Side-chain swaps in a nanobody directed at a Nitrosomonas response regulator

The target is the DNA-binding response regulator of a two-component system with CusS, from Nitrosomonas, and the sequence may cover only one domain.

Target sequence: MNILIIEDNQDIASSIYDYLKTFGYTIDAARDGTTGLRLAVTNNYDAIILDLSLPDMDGVDLCRTLRQEAQKVMPVLMLTVRNSLENKLEGFNAGADDYLTKPFALQELAARVKALTKPL

Starting nanobody (numbered sequentially, not by an antibody scheme): QVKLQESGGGLVQPGESLTLSCAVSVRLSRIRVMGWYRQAPGKQREMVASISRHGRLHYLDSVKGRFTVSRDNTKNTVKLQMNSLKPEDTAIYYCNALILTRSGLGDYWGQGTQVTVSS

Backbone model:
């Protein structure tokens, strides 16, 4: 299974990468929204872990572009400090499949990724 | 028929400046993100500078403060101003864009322009 991490914080990205690698995932990482969007458009990932606070774009706008303009349907787990109902509804309206608020346990992140990538 | 064409590369001394230009054959309103990548011999291509469609900028850490990316919507061009050039900046520089077409959002690259900073 191929996972894309889009996260500008290298410590967070490395922690997720190292943890998920122990379960046999193949992991690509992007440190900005431009690179992450290009990878998501040009490849077929089984899930995307998307930080909403990226240096060059809002992660919600990235997800909307993937859904509406690139016609990509792979699961998206959003990472965010935004926990209000309004923020969650905005993300779901853009096409997100799940949310995980920061700070988070790596065990919970892995469980949510497993749930999103589960076959029919 | 999407085309990206780089220009402005060359040979310069350390500390000098260059301006790269990327001409785009389609209206900039169809571009979702655009930027500059570079590839030195024997190394992987790396992102140097980018502009989102809303004008947000991002730079590689090693070029922050020295390089400035901008776009001119009236000329359908994107520019990379490179100041205080170092030998480590020697590479082929590529213009890249994600562009919306009839078949969806596509990834397009220019042919590249050589930048050489003498040691």
């Amino acid at each position: 299974m191929n996972i894309l991490i889009i996260e500008d914080n290298q410590d967070i990205a490395s922690s997720i990468y190292d943890y998920l690698k122990t379960f046999g995932y193949t992991i690509d990482a992007a440190r900005d929204g431009t690179t992450g969007l290009r990878l998501a458009v040009t490849n077929n990932y089984d899930a995307i872990i998307l930080d909403l606070s990226l240096p060059d774009m809002d992660g919600v706008d990235l997800c909307r572009t993937l859904r509406q303009e690139a016609q990509k349907v792979m699961p998206v787990l959003m990472l965010t400090v935004r926990n209000s109902l309004e923020n969650k509804l905005e993300g779901f309206n853009a096409g997100a499949d799940d949310y995980l608020t920061k700070p988070f346990a790596l065990q919970e992140l892995a469980a949510r990724v497993k749930a999103l990538t589960k076959p029919l | 028929q999407v085309k990206l064409q780089e220009s402005g590369g060359g040979l310069v001394q350390p500390g000098e400046s260059l301006t790269l230009s990327c001409a785009v054959s389609v209206r900039l309103s169809r571009i979702r993100v655009m930027g500059w990548y570079r590839q030195a011999p024997g190394k992987q291509r790396e992102m140097v500078a980018s502009i989102s469609r809303h004008g947000r900028l991002h730079y590689l850490d090693s070029v922050k403060g020295r390089f400035t990316v901008s776009r001119d919507n009236t000329k359908n061009t994107v520019k990379l101003q490179m100041n205080s050039l170092k030998p480590e900046d020697t590479a082929i520089y590529y213009c890249n864009a994600l562009i919306l077409t009839r078949s969806g959002l596509g990834d397009y690259w220019g042919q590249g322009t050589q930048v050489t900073v003498s040691s």

All structures here are models, and every statement about binding rests on a computed assessment of the interface rather than on a measurement.

Mutant 1. The starting nanobody is the first parent, and the swap is H54Y in CDR2, where the histidine only grazes target D61. The swap is predicted to impair binding. The mutant cannot be placed reliably on the target, so the contacts of Y54 are unknown. The larger ring may fit poorly, but so faint an original contact explains little. H54 stays.

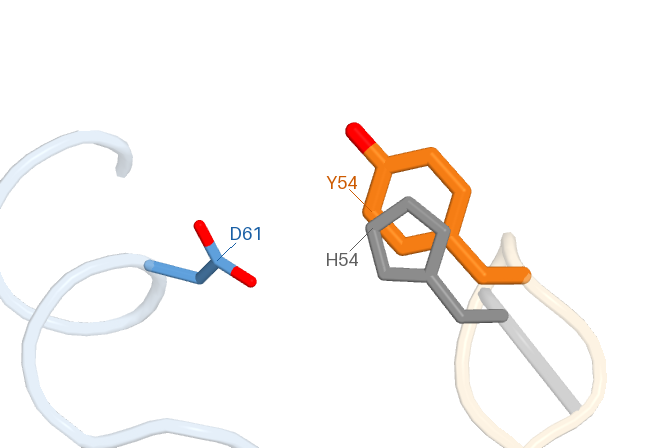
H54Y near target D61, with the old side chain in gray, the new one in orange and target residues in blue. Here and below, any dashes link polar atoms that lie close in one sampled model; the description keeps to bonds found in a majority of the models.

Mutant 2. R53N changes a CDR2 arginine that lies just within reach of target E69. The modelled interaction gets weaker, and no dependable binding position emerges. Asparagine is shorter and neutral, so it probably gives up an attraction to the glutamate that can operate even without close contact. The parent keeps R53.

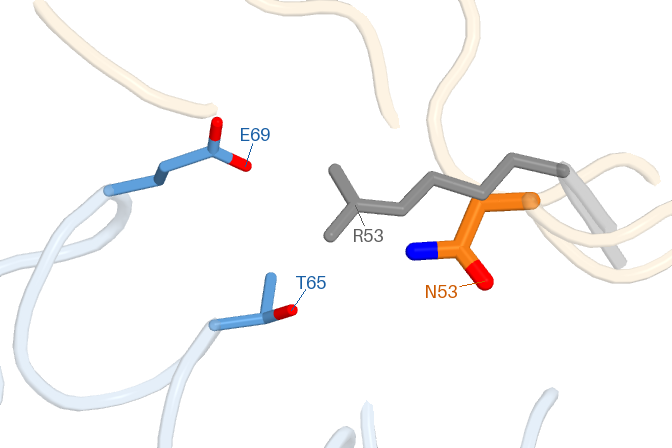
R53N with target T65 and E69.

Mutant 3. In CDR3, L105 rests against target E69 and A70, and the swap is L105P. Predicted binding is severely impaired, and the model no longer settles on a pose. Proline lacks the reach of leucine, restricts the loop and has no backbone NH to donate to a hydrogen bond; any of these could disturb the fit against the target helix. The swap is discarded.

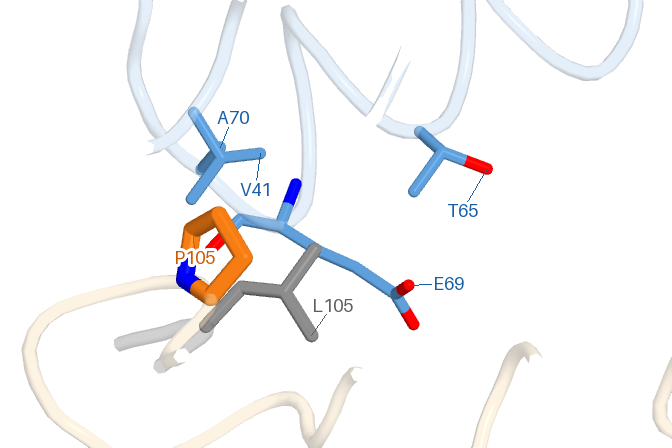
L105P laid onto the parent's pose, with target V41, T65, E69 and A70.

Mutant 4. S50T in CDR2 is combined with N96R in CDR3. S50 sits against target T34 and hydrogen-bonds to it, while N96 makes marginal contact with target R38. The pair makes the modelled interaction much weaker, and the arrangement of the complex becomes uncertain. Threonine retains a hydroxyl but adds a methyl group that may crowd the site, and R96 would bring a positive charge close to R38. Their effects cannot be separated here, and neither is kept.

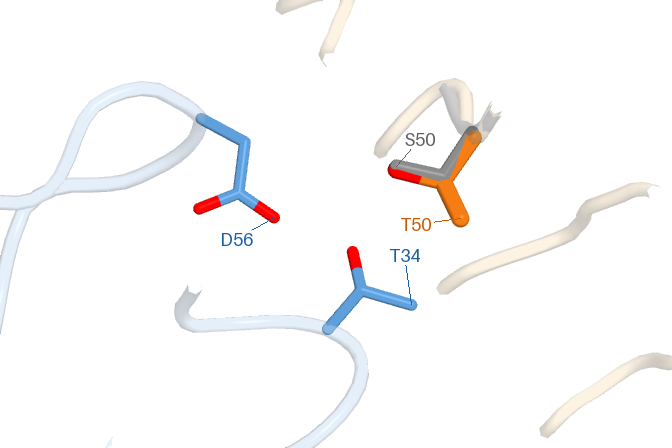
S50T laid onto the parent's pose, with target T34 and D56.

Mutant 5. D107H replaces a CDR3 aspartate that lies against target R38 and T42. This is predicted to impair binding greatly. Without a trustworthy pose, the new contacts cannot be described. A small acidic side chain plausibly suits the neighbourhood of an arginine better than a bulkier, largely neutral ring, although the parent shows no salt bridge here. D107 is retained.

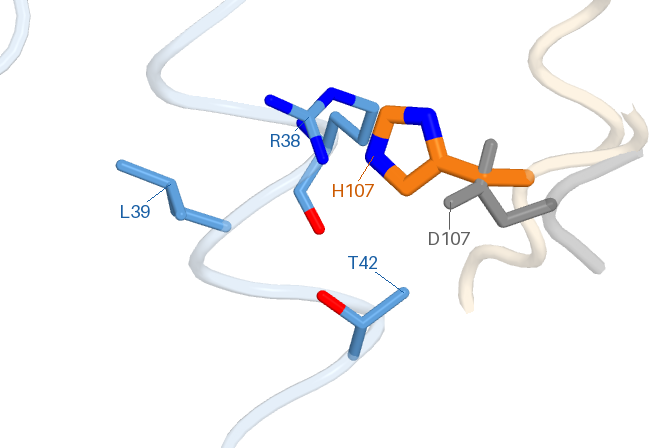
D107H laid onto the parent's pose, with target R38, L39 and T42.

Mutant 6. S50L, made alone, replaces the serine that hydrogen-bonds to target T34. The modelled interaction weakens sharply, and the nanobody's placement is unresolved. Leucine cannot form that bond and needs considerably more room, so both lost polarity and crowding may contribute. The parent is unchanged.

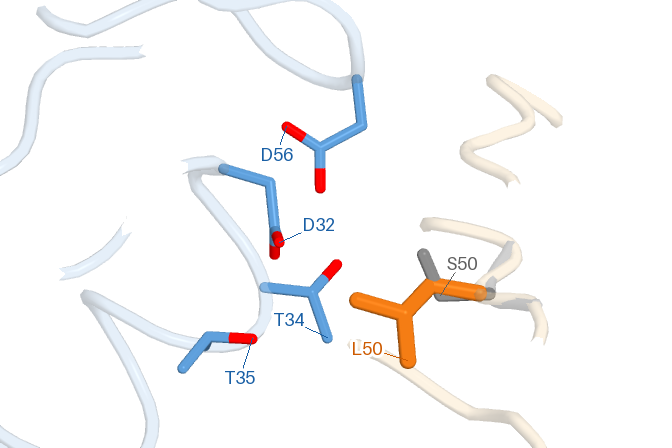
S50L laid onto the parent's pose, with target D32, T34, T35 and D56.

Mutant 7. The swap is S52T in CDR2, where the serine donates a hydrogen bond to the backbone of target D56. It is predicted to improve binding. T52 leans on target M57, and the bond to D56 is no longer seen. That bond therefore appears dispensable, and a somewhat larger side chain may sit better beside this target loop. This mutant becomes the parent.

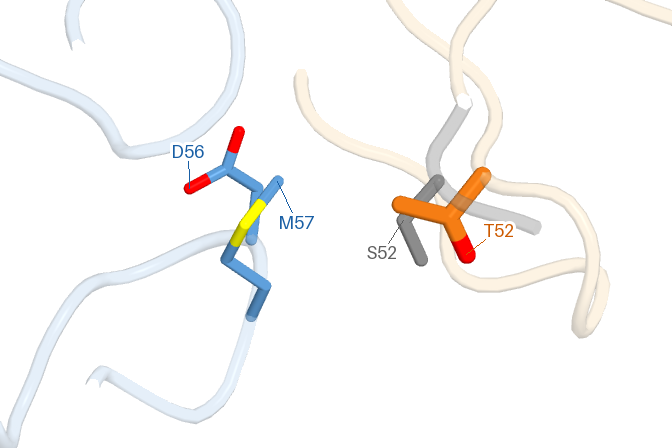
S52T with target D56 and M57.

Mutant 8. Two CDR3 swaps are made together, L98W and D107K. L98 nestles against target L37 and R38, and D107 against R38 and T42. The modelled interaction is far weaker, with no credible pose for the complex. Tryptophan may be too large for the space that leucine fills, while lysine reverses the charge next to R38. Either could be responsible, and both are dropped.

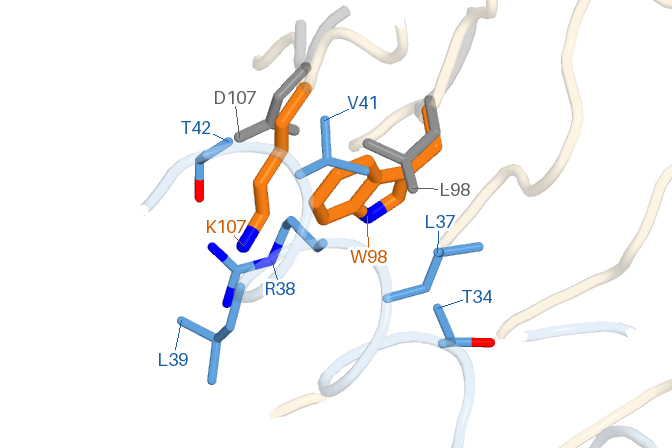
L98W and D107K laid onto the parent's pose, with target T34, L37, R38, L39, V41 and T42.

Mutant 9. L98T alters the same leucine, which contacts target L37 and R38, this time on its own. A large loss of binding is predicted, and the pose is again undetermined. Threonine is shorter and more polar, and probably cannot cover L37 and the aliphatic stem of R38. Together with mutant 8, this suggests a need for a nonpolar side chain of about leucine's size. L98 stays.

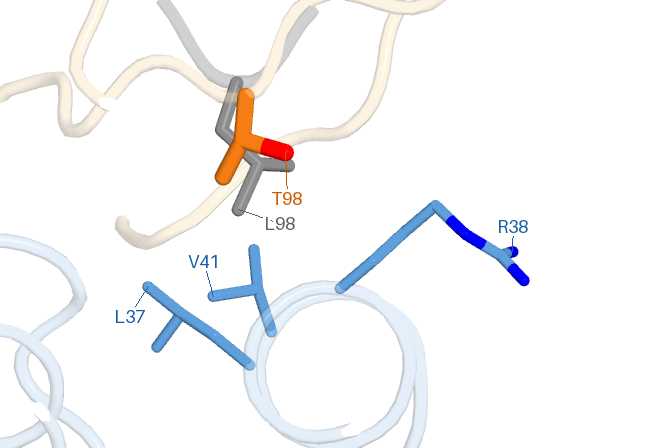
L98T laid onto the parent's pose, with target L37, R38 and V41.

Mutant 10. S50N puts an amide in place of the hydroxyl that bonds to target T34. The swap is predicted to impair binding heavily and leaves no well-defined complex. Asparagine can form hydrogen bonds, so polarity alone seems insufficient; the site probably requires the short reach and particular geometry of serine. The swap is not carried forward.

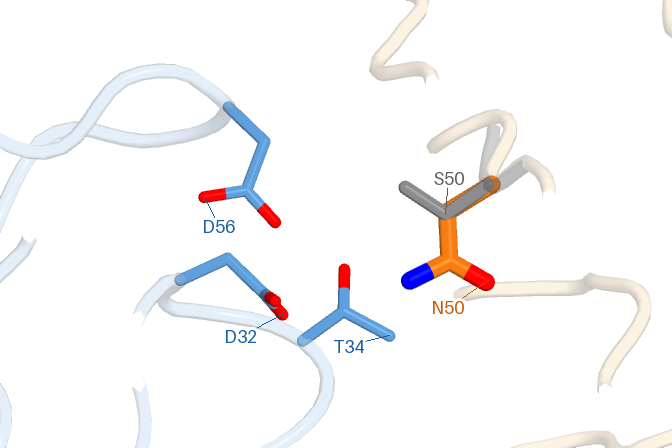
S50N laid onto the parent's pose, with target D32, T34 and D56.

Mutant 11. N96K changes only the CDR3 asparagine that brushes target R38. The modelled interaction becomes much weaker, and the nanobody cannot be positioned with confidence. As with the arginine in mutant 4, a long, positive side chain may repel or crowd R38. A residue that contributes little contact can still be limited by its neighbours. N96 is kept.

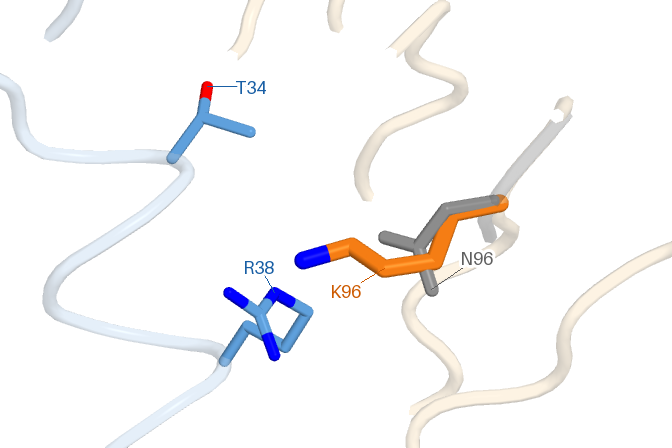
N96K laid onto the parent's pose, with target T34 and R38.

Mutant 12. G104P replaces a CDR3 glycine in glancing contact with target E69. Binding is predicted to be strongly impaired, and no reliable pose is found. The small contact hardly accounts for this. More likely, the loop needs a backbone shape that glycine permits and proline does not, perhaps to present the adjacent L105. The parent keeps G104.

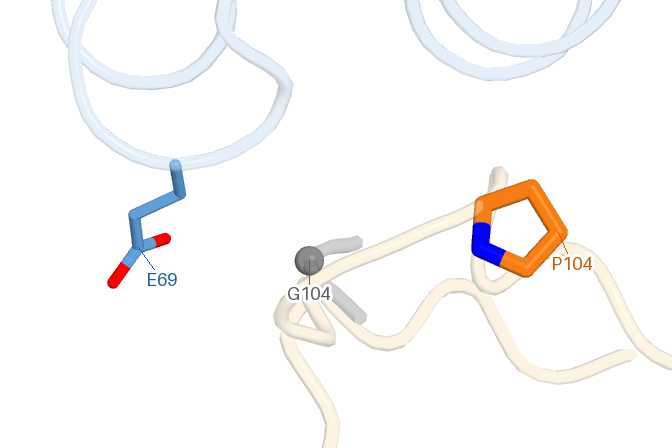
G104P laid onto the parent's pose, with target E69.

Mutant 13. R56K and H58G are introduced together in CDR2. Nanobody R56 lies against target D56, and H58 spans target D32, P55 and D56. The modelled interaction gets stronger. K56 maintains the contact with D56, G58 only skims that residue, and nanobody V33 gains a contact with target M57. Trimming these side chains may let the nanobody settle closer to the target loop, though neither swap can be credited separately. Both pass into the new parent.

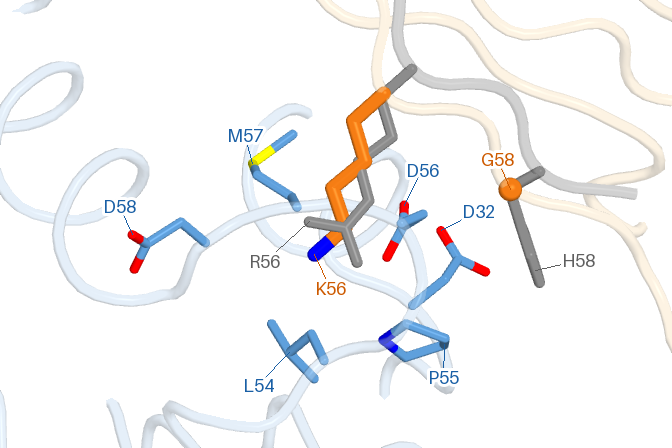
R56K and H58G with target D32, L54, P55, D56, M57 and D58.

Mutant 14. M34V in CDR1 is paired with R102D in CDR3. Neither original residue makes persistent contact with the target. Together, the swaps are predicted to improve binding. V34 and D102 also lack lasting contacts, so the interface offers no direct explanation, and an effect on loop shape or overall charge is conjecture. The double mutant takes over as parent.

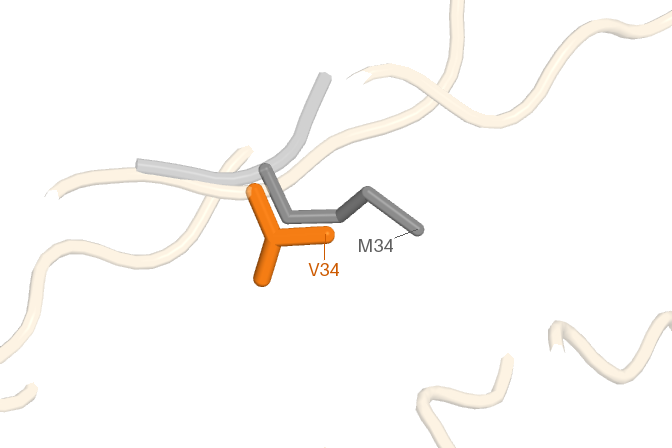
M34V, with no target residue close enough to be drawn.

Mutant 15. S50A removes the hydroxyl from the serine that touches and hydrogen-bonds to target T34. The modelled interaction is greatly weakened. A50 still rests against T34, but the hydrogen bond is gone. Since alanine adds no bulk, this points to the bond itself as important, while the larger replacements suggest that space is also tight. S50 remains.

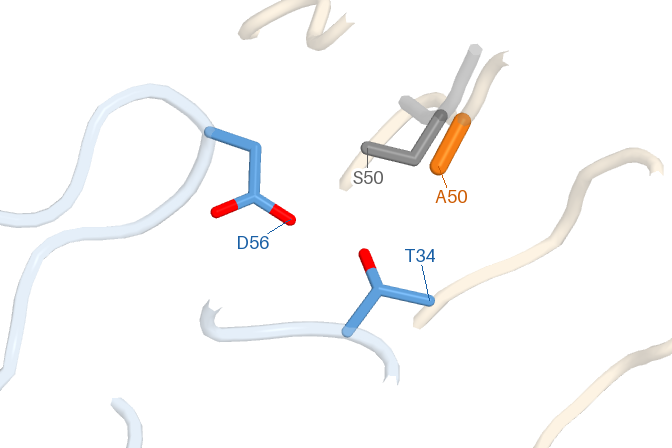
S50A with target T34 and D56.

Mutant 16. T52E replaces the CDR2 threonine that leans on target M57. An improvement in binding is predicted. E52 makes only light contact with target D56 and M57, which does not explain the gain, particularly for an acid placed near an aspartate. Neither the earlier hydrogen bond nor close packing on M57 seems to be required at this position. This mutant is the new parent.

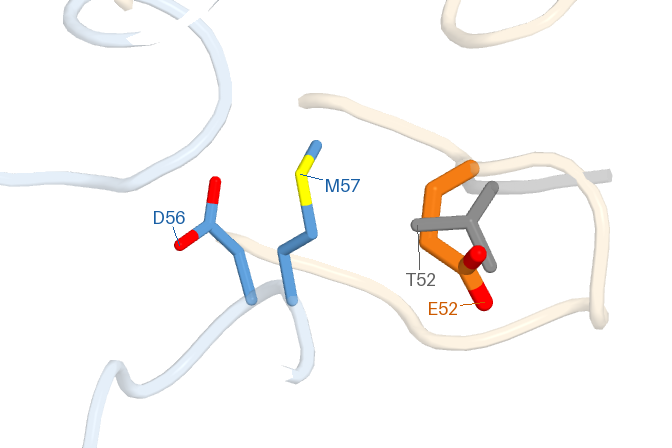
T52E with target D56 and M57.

Mutant 17. D107N converts the CDR3 aspartate beside target R38 and T42 into its neutral amide. The modelled interaction gets weaker. N107 touches the same residues, so the likely cause is the loss of negative charge near R38. This fits the larger losses with histidine and with the lysine-containing pair, which change size as well as charge. D107 is retained.

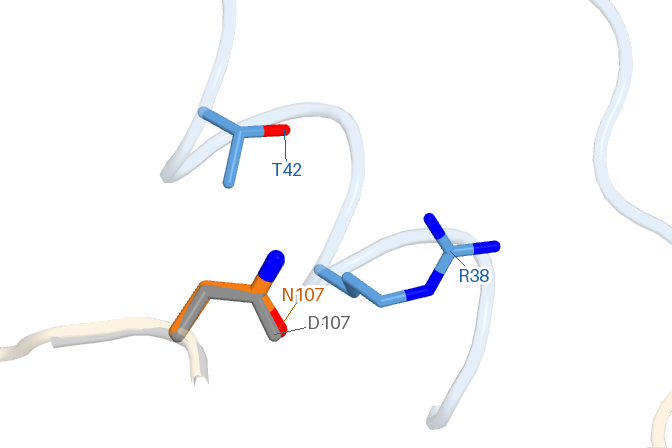
D107N with target R38 and T42.

The best design overall is mutant 16, which differs from the start by M34V, S52E, R56K, H58G and R102D. Its predicted binding is much stronger than that of the starting nanobody, and its interface is modelled with confidence.

Final nanobody sequence: QVKLQESGGGLVQPGESLTLSCAVSVRLSRIRVVGWYRQAPGKQREMVASIERHGKLGYLDSVKGRFTVSRDNTKNTVKLQMNSLKPEDTAIYYCNALILTDSGLGDYWGQGTQVTVSS

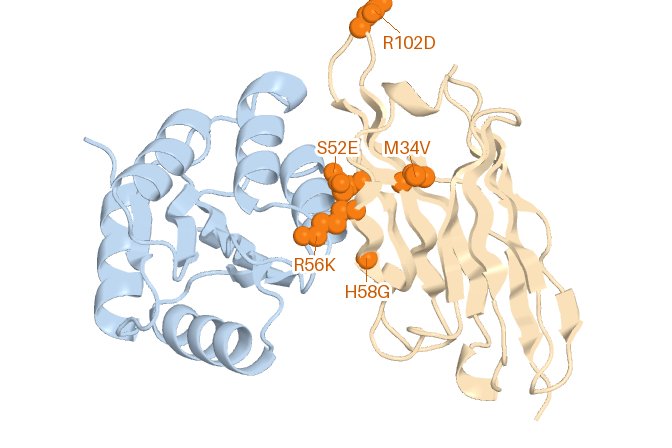
The final complex, with the target in pale blue, the nanobody in pale orange and the side chains that differ from the start as orange spheres.

The predictions favor a binder that fits closely along the target helix running from T34 to T42. Nanobody S50 supplies a small hydroxyl-bearing side chain for target T34, and L98 a medium-sized nonpolar one for target L37 and R38. D107 provides a short acid beside target R38 and T42. The framework adds a hydrogen bond from Y37 to target T35, and contacts from W109 to target R38 and from M47 to target D32, although these positions are not varied.

Around target E69, the models favor a positive charge accompanied by nonpolar packing. In the final complex, nanobody R53 forms a salt bridge with E69, L100 and L105 lie against it, and L105 also touches A70 and bonds to E69 backbone to backbone. Nanobody R32, initially the salt-bridge partner of E69, now hydrogen-bonds to target T65. The target loop at D56 and M57, met by nanobody K56 and V33, is more permissive: position 52 accepts threonine or glutamate, and K56 and G58 are favored as a pair.

The predictions argue against removing the hydroxyl or adding bulk at nanobody position 50, shrinking L98 to a polar residue, and placing a long positive side chain at 96. They also disfavor losing the charge at 53 or 107, tyrosine at 54, and proline at 104 or 105.